Substitutions in a minibinder against the archaeal UPF0212 protein EF808_07920

The surface that the binder covered on EF808_07920, an archaeal UPF0212 protein, was built mostly of β-strands and their connecting loops. It offered exposed aromatic and aliphatic side chains, backbone groups available for hydrogen bonding, and a few charged residues. All structures and binding effects described here were computed, and none was measured.

Target sequence: MNYLVVLEVPVVLRNVGTRDDAANIAISQVGKKLKRVNLEYVKIDIGASQCPMCSGLFSSAFVVGKMGLVGVYLTMKVFNAENEKHAENIAKSSIGRALKDVPLKTYDIERLKE

Starting sequence of the 72-residue minibinder: MKPKYLLLILDPNGGPFALPADSKEEAKERYEGILKMMTKEEVKEFRKAMKKHHTSAYVYDVENDKFIEIEQ

This is the structural model for those sequences.
Amino acid sequence: MNYLVVLEVPVVLRNVGTRDDAANIAISQVGKKLKRVNLEYVKIDIGASQCPMCSGLFSSAFVVGKMGLVGVYLTMKVFNAENEKHAENIAKSSIGRALKDVPLKTYDIERLKE
Amino acid sequence: MKPKYLLLILDPNGGPFALPADSKEEAKERYEGILKMMTKEEVKEFRKAMKKHHTSAYVYDVENDKFIEIEQ
Repeated sequence: MNYLVVLEVPVVLRNVGTRDDAANIAISQVGKKLKRVNLEYVKIDIGASQCPMCSGLFSSAFVVGKMGLVGVYLTMKVFNAENEKHAENIAKSSIGRALKDVPLKTYDIERLKE
Repeated sequence: MKPKYLLLILDPNGGPFALPADSKEEAKERYEGILKMMTKEEVKEFRKAMKKHHTSAYVYDVENDKFIEIEQ
């Protein structure tokens, strides 16, 4: 069975001045790490959620002082998994190998049609 | 998937930073985990800048629409 697994990764950046710069740098850094282990097919997104305070949409990218915080979402297709938990374990193992020592949180798992 | 909780950092003039969590405890742990990715000097600078810009971290209970401030 094939699954779409979405993992969330917090990224901390130094010497960034704007949310756009923080987001772009986070995507570039994560993308380079994924490419090194042939995971460049993994989709990289910055989280977008409805603001509970203002009803607007926002990107999960924040800058205060010169520190940036970025919530990065990684979407991986996992082929030939036995079940949802197996797919989750494959995704965490593969992406964890690329990103090393970064906390990975499962955000969503969806079974794909064949 | 709709998360039950969010770690939120709210800025009066900018969009909020949000990370999903499955419990109040996990949201707080995620905030502390972010701080642990910094040096002690960086944490001091971060907290100082947060205070200067009137920015706070919260656990947001999505289901109950309730904000719980995370103490610095």

In the starting model, the binder's second strand lay along the target, with A18 hydrogen bonding through its backbone to target S60 and F17 resting against target S60, F62, L69 and V70. Two binder helices covered target P10, V12, V64, M67 and L69. Salt bridges joined binder D22 and E26 to target K105, binder R30 to target E8, and binder E42 to target R14. Each round altered the best design so far, called the reference, and was compared with it.

Round 1 made P3G in the binder's N-terminal loop, and predicted affinity fell sharply. Proline had only grazed target Y107, but with glycine the position had no stable contact, the binder shifted, and its P20 left target E8. Proline's rigidity may have helped hold this end in place. The starting design remained the reference.

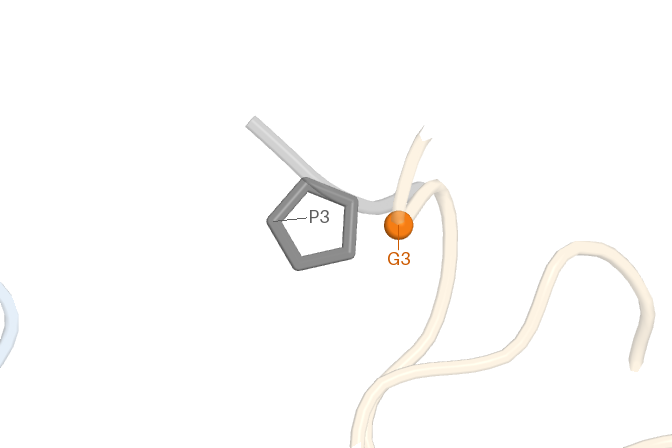
P3G, with the old binder laid onto the new pose, the old side chain in gray and the new residue in orange; target residues, blue in close-ups, are too distant to appear. Only one of the repeated predictions is pictured each time, with dashes for its possible hydrogen bonds; some don't hold up in repeat predictions, and the text doesn't count them.

In round 2, E26Y in the first helix was expected to hurt badly and was discarded. Glutamate had formed a salt bridge with target K105, which neutral tyrosine cannot do. The new complex could not be modelled with confidence, so the tyrosine's contacts were unknown.

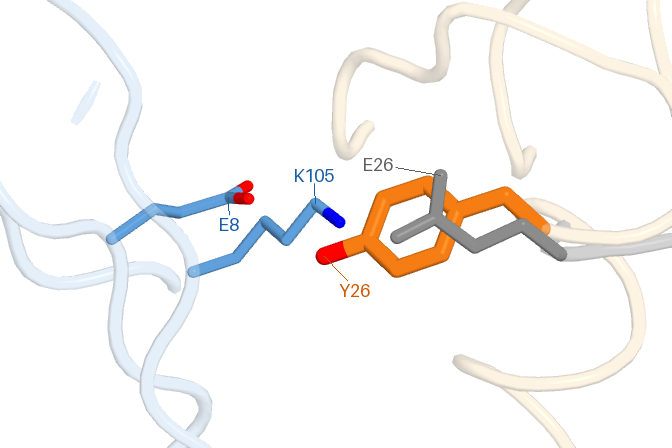
E26Y with target E8 and K105.

Round 3 placed P16S in the second strand, and predicted affinity rose. Proline had touched target C51 and F58. Serine kept the F58 contact, hydrogen bonded to the backbone of target S59, and made a backbone-to-backbone bond with target A61. Unlike proline, serine has an amide hydrogen and a hydroxyl, which probably suited it to lying beside a target strand. This design became the reference.

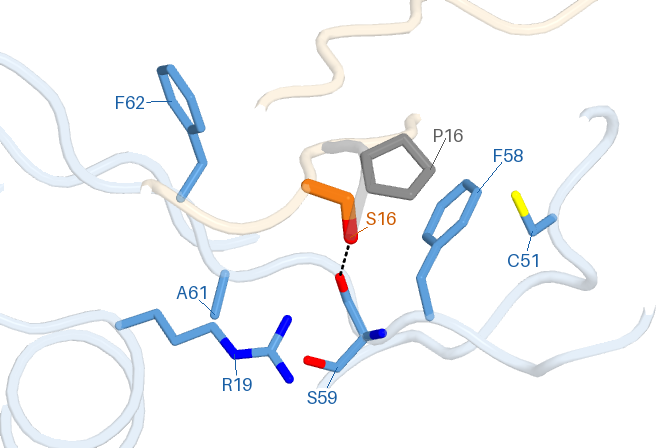
P16S with target C51, F58, S59 and A61.

Predicted affinity fell with D11E+F17L in round 4, and neither was kept. In the first strand, D11 had rested on target F62, which glutamate only brushed. Leucine retained target F62 and L69 but traded V70 for S60. Either substitution could have caused the decline.

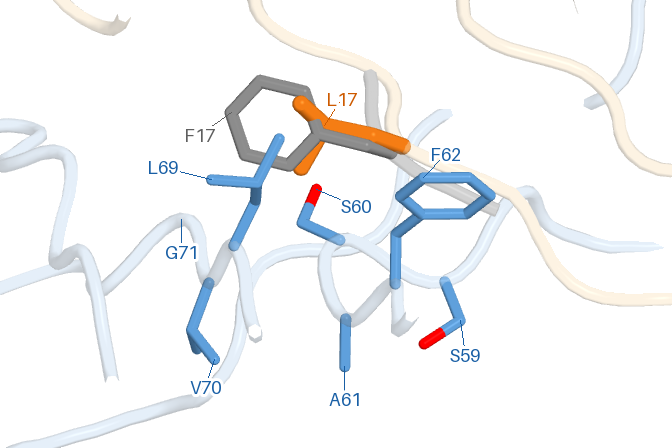
F17L with target S60, F62, L69 and V70.

Round 5 shortened a first-strand side chain with I9V, which lowered predicted affinity and was dropped. Valine still met target F62, but binder L8 and L10 lost target F58, and binder S16 lost its bond to target S59. The smaller residue may have changed how the binder's sheet sat.

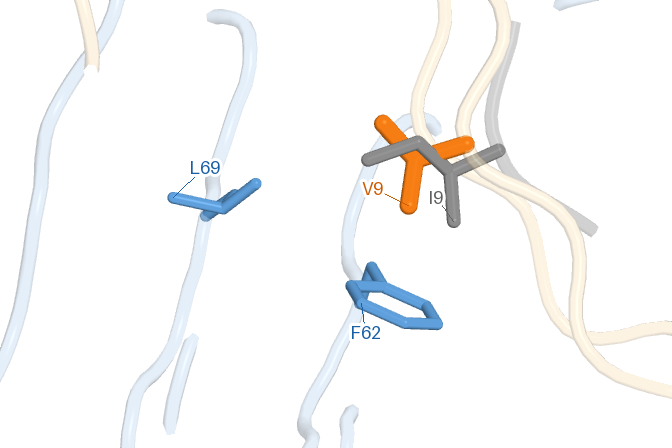
I9V with target F62 and L69.

With L10M+D11M in round 6, predicted affinity stayed about level. Position 10 gave up target F58 for glancing contacts with M53 and F62, while position 11 kept target F62 and added V64. A loss and a gain may have cancelled, and the reference stood.

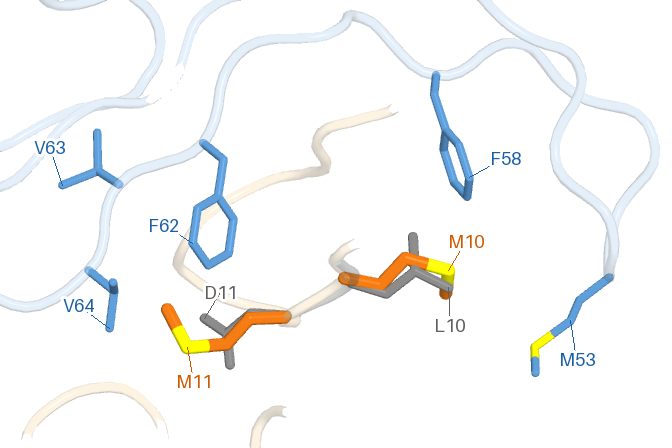
L10M+D11M with target M53, F58, F62 and V64.

Round 7 combined I9M+F17V, and predicted affinity fell steeply. Methionine reached target L69 as well as F62, whereas valine lost the contact that phenylalanine had made with target V70. Binder L8 and L10 also left target F58, and binder L19 left target E8. Removing the large ring was a plausible cause, although the two effects could not be separated. The pair was rejected.

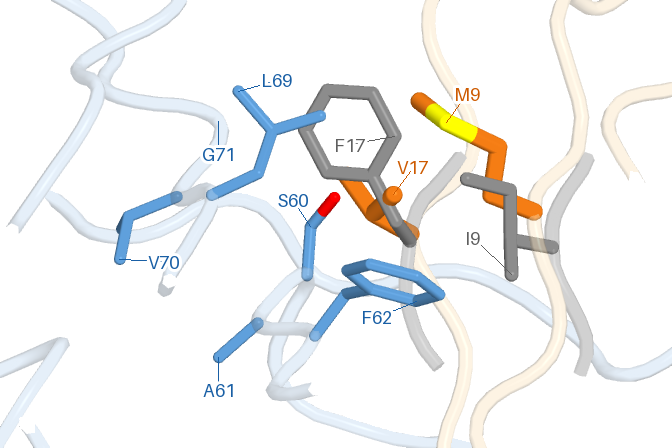
I9M+F17V with target S60, F62, L69 and V70.

In round 8, G15R+T55V raised predicted affinity. Glycine in the second strand had scarcely reached the target, while arginine lay against target F62. In a binder loop, valine kept threonine's contact with that same ring while replacing a hydroxyl with a methyl group. Better covering of F62 may have outweighed the loss of the backbone bond between binder S16 and target A61, and binder A18 also gained one with target S59. Neither substitution could be credited alone, and both entered the reference.

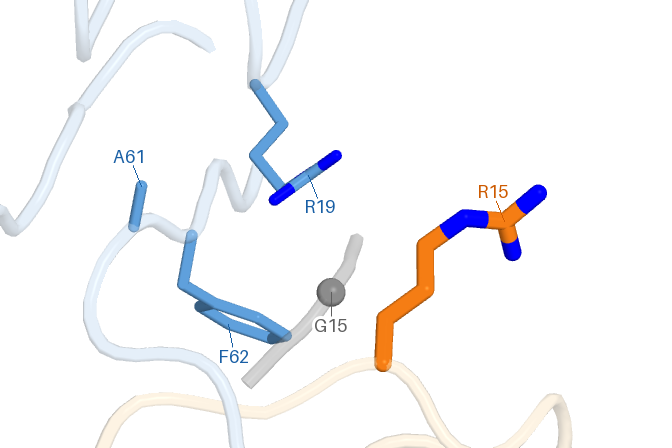
G15R with target R19, A61 and F62.

Round 9 tried F17H, which was expected to hurt greatly and was not retained. Histidine still touched target F62, L69 and V70, and even hydrogen bonded to the backbone of target S60. However, binder L10 lost target F58 and binder L19 lost target E8. The added bond apparently did not compensate for putting a smaller, polar ring in a hydrophobic site.

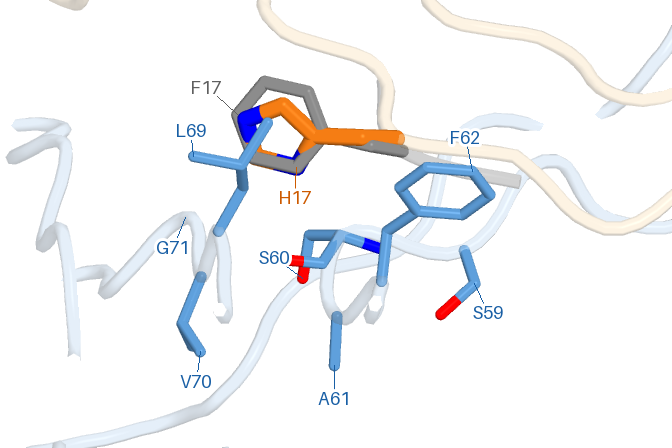
F17H with target S60, F62, L69 and V70.

R30F, in the first helix, reduced predicted affinity in round 10. Phenylalanine stayed against target K105 but could not reproduce arginine's salt bridge with target E8, the likely source of the loss. Arginine was kept.

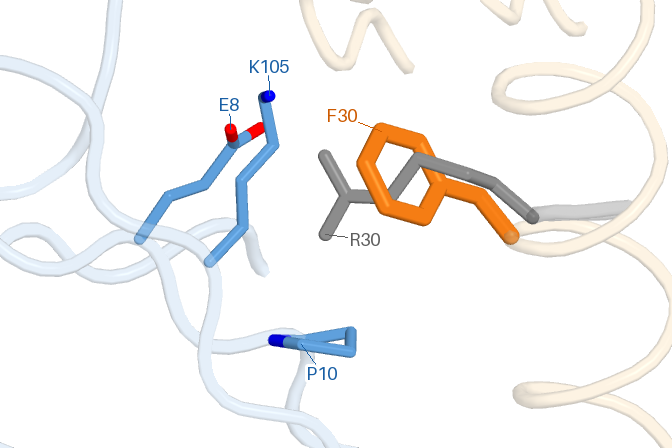
R30F with target E8, P10 and K105.

Round 11 introduced L10Q+E26L, and predicted affinity fell. Neither new side chain held a lasting contact, so leucine's packing against target F58 and glutamate's salt bridge with target K105 disappeared together. Either loss could have mattered, and the reference was unchanged.

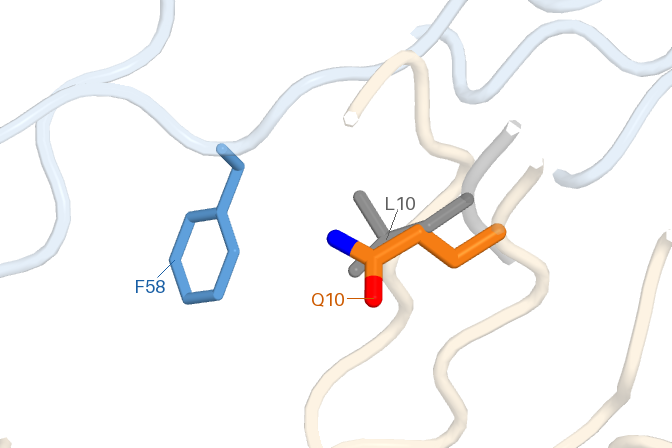
L10Q with target F58.

In round 12, D11N caused a large fall in predicted affinity and was set aside. Asparagine touched target F62 as aspartate had, but binder R15 left that ring and approached the like-charged target R19, while binder L6 and L10 lost target F58. Aspartate may have helped position R15. That would fit the tolerance of D11M in round 6, before this arginine was present.

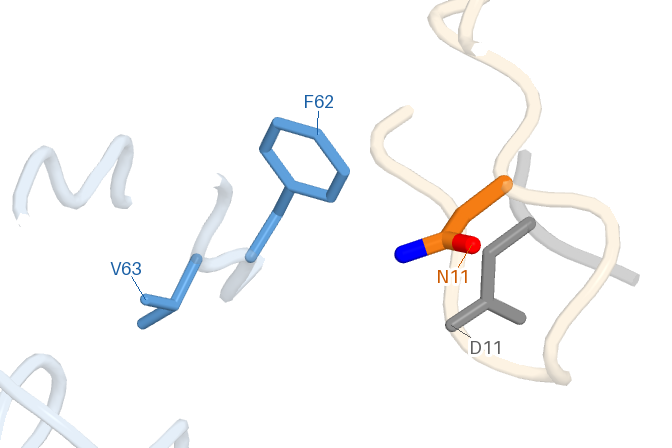
D11N with target F62 and V63.

Round 13 made M37H in the first helix, a substitution expected to hurt. Histidine preserved the contact with target V12 and the backbone bond to target R14, but lost target P10. Flexible, nonpolar methionine probably fitted this patch better, and it stayed.

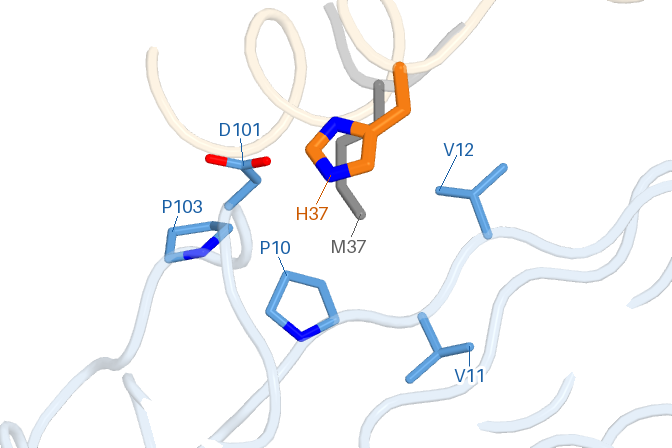
M37H with target P10, V12 and P103.

Predicted affinity rose with P20S in round 14. Proline, in the second strand, had rested against target E8 and Y107. Serine kept the Y107 contact and hydrogen bonded to E8 through both its backbone and its side chain. As at position 16, replacing proline seemed to let the strand make polar contacts that had been unavailable. This design became the reference.

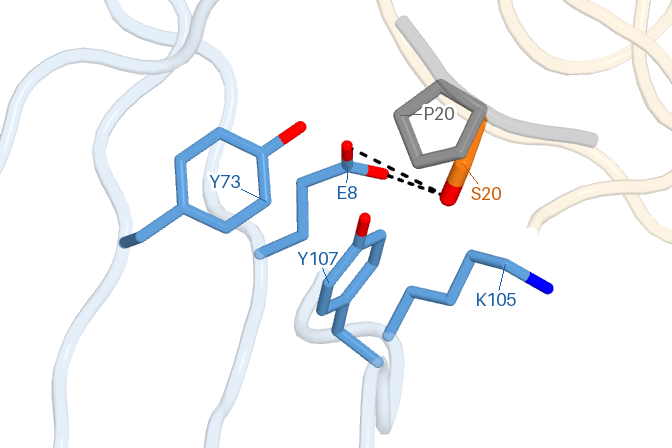
P20S with target E8, Y73, K105 and Y107.

Round 15 tested E71D near the binder's C-terminus, with essentially no change in predicted affinity. Neither acid had a persistent partner on the target, and the substitution was not adopted.

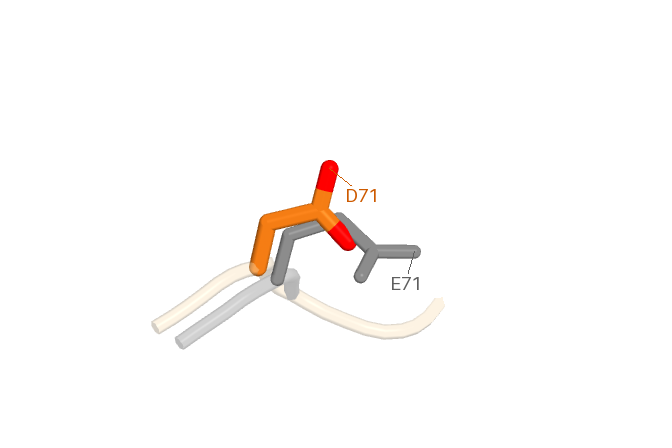
E71D, with no target residue near enough to be drawn.

I9L left predicted affinity about the same in round 16, and the reference kept isoleucine. Leucine only skimmed target F62 and L69, whereas isoleucine had packed against F62. Since valine had kept that contact yet fared worse, side-chain volume may have mattered more here than the contact itself.

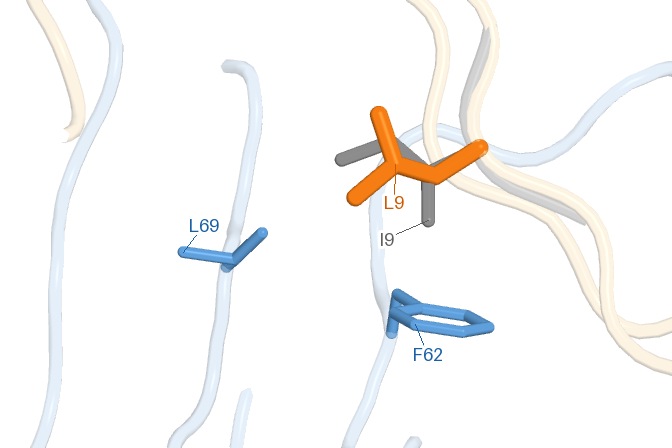
I9L with target F62 and L69.

Round 17 paired L8H+A21R, and predicted affinity fell markedly. In the first strand, histidine touched target P52 where leucine had touched F58, and binder S16 also lost F58. In the second strand, alanine had hardly reached target K105, while arginine lay against it and formed a salt bridge with target E8. Uncovering F58 or crowding binder R30 with another positive charge might have outweighed that bridge. Both substitutions were discarded.

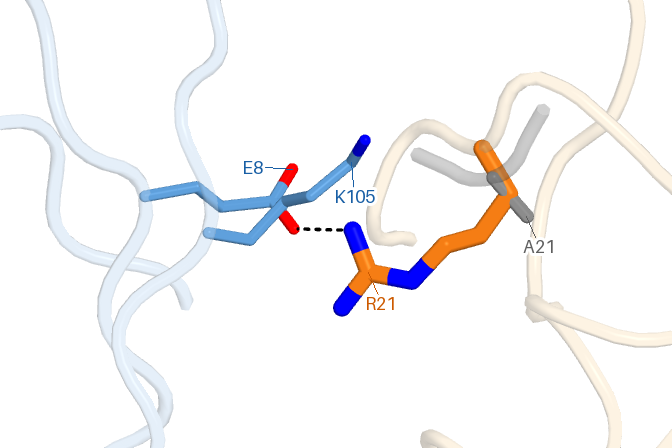
A21R with target E8 and K105.

In round 18, I9P was expected to hurt severely and was rejected. Proline still touched target F62, although binder D11 no longer did. This small change in contacts hardly explained so large an effect; more likely, proline disturbed the backbone shape and hydrogen bonding of the first strand.

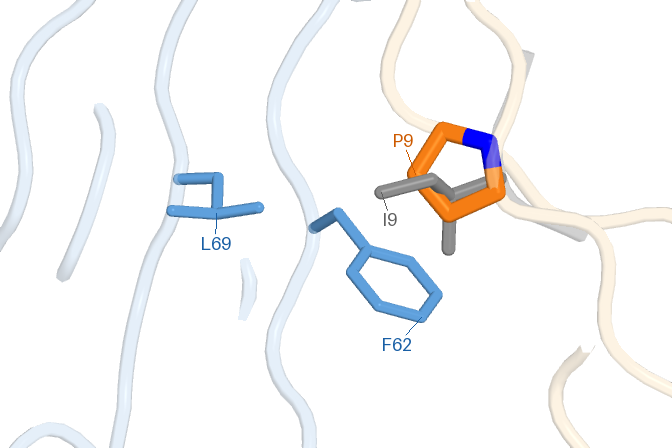
I9P with target F62 and L69.

Round 19 put L19H in the second strand, and predicted affinity fell. Histidine kept leucine's contacts with target E8 and P10 and added V9, but binder S16 lost target F58 and binder F67 lost target P52. Partly burying a polar ring may have cost more than the added contact returned, and leucine was retained.

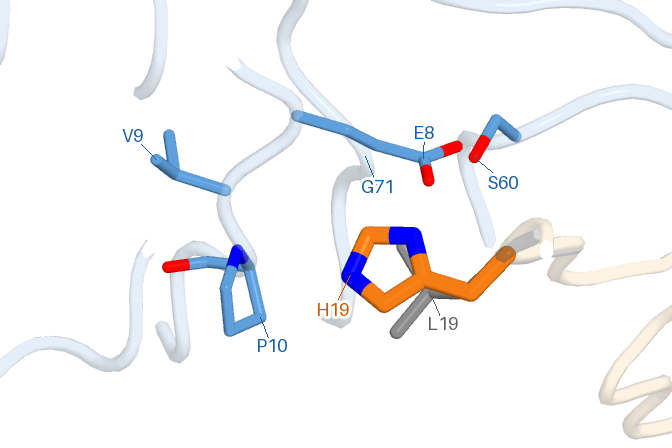
L19H with target E8, V9 and P10.

The best design overall was the reference from round 14, which carried G15R+P16S+S-for-proline at position 20 along with T55V, that is, G15R+P16S+P20S+T55V. Its predicted affinity was far above that of the start, and its interface was modelled with confidence.

Final sequence: MKPKYLLLILDPNGRSFALSADSKEEAKERYEGILKMMTKEEVKEFRKAMKKHHVSAYVYDVENDKFIEIEQ

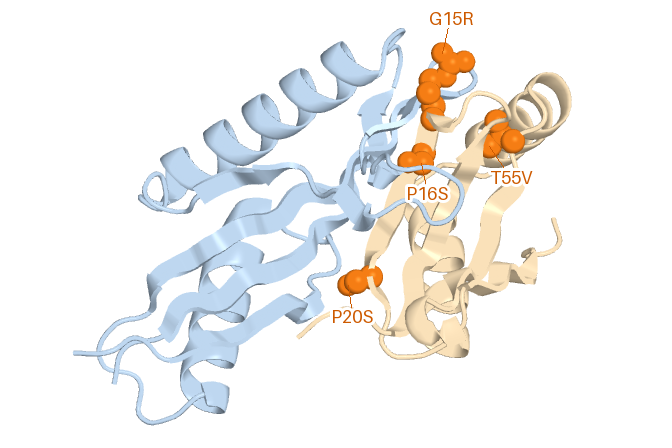
The final complex, with the target in pale blue, the binder in pale orange and the side chains that differ from the start as orange spheres.

The predictions favored a binder whose second strand combined hydrogen bonding with hydrophobic packing. Serine was preferred to proline at binder positions 16 and 20, where it bonded to target S59 and E8, while the backbone of binder A18 held target S60. Between the serines, the models favored phenylalanine at 17 against target F62, L69 and V70, and leucine at 19 against target E8 and P10. Around target F62 they favored isoleucine or leucine at binder position 9 and the combination of R15 and V55, with aspartate rather than asparagine at 11. The best design also kept nonpolar L8 on target F58 and M37 on target P10 and V12, along with an acid at 26 for target K105 and arginine at 30 for target E8. The predictions argued against histidine in place of the hydrophobic residues at binder positions 17, 19 and 37, against removing those salt bridges, and against valine or proline at 9 or glycine at 3.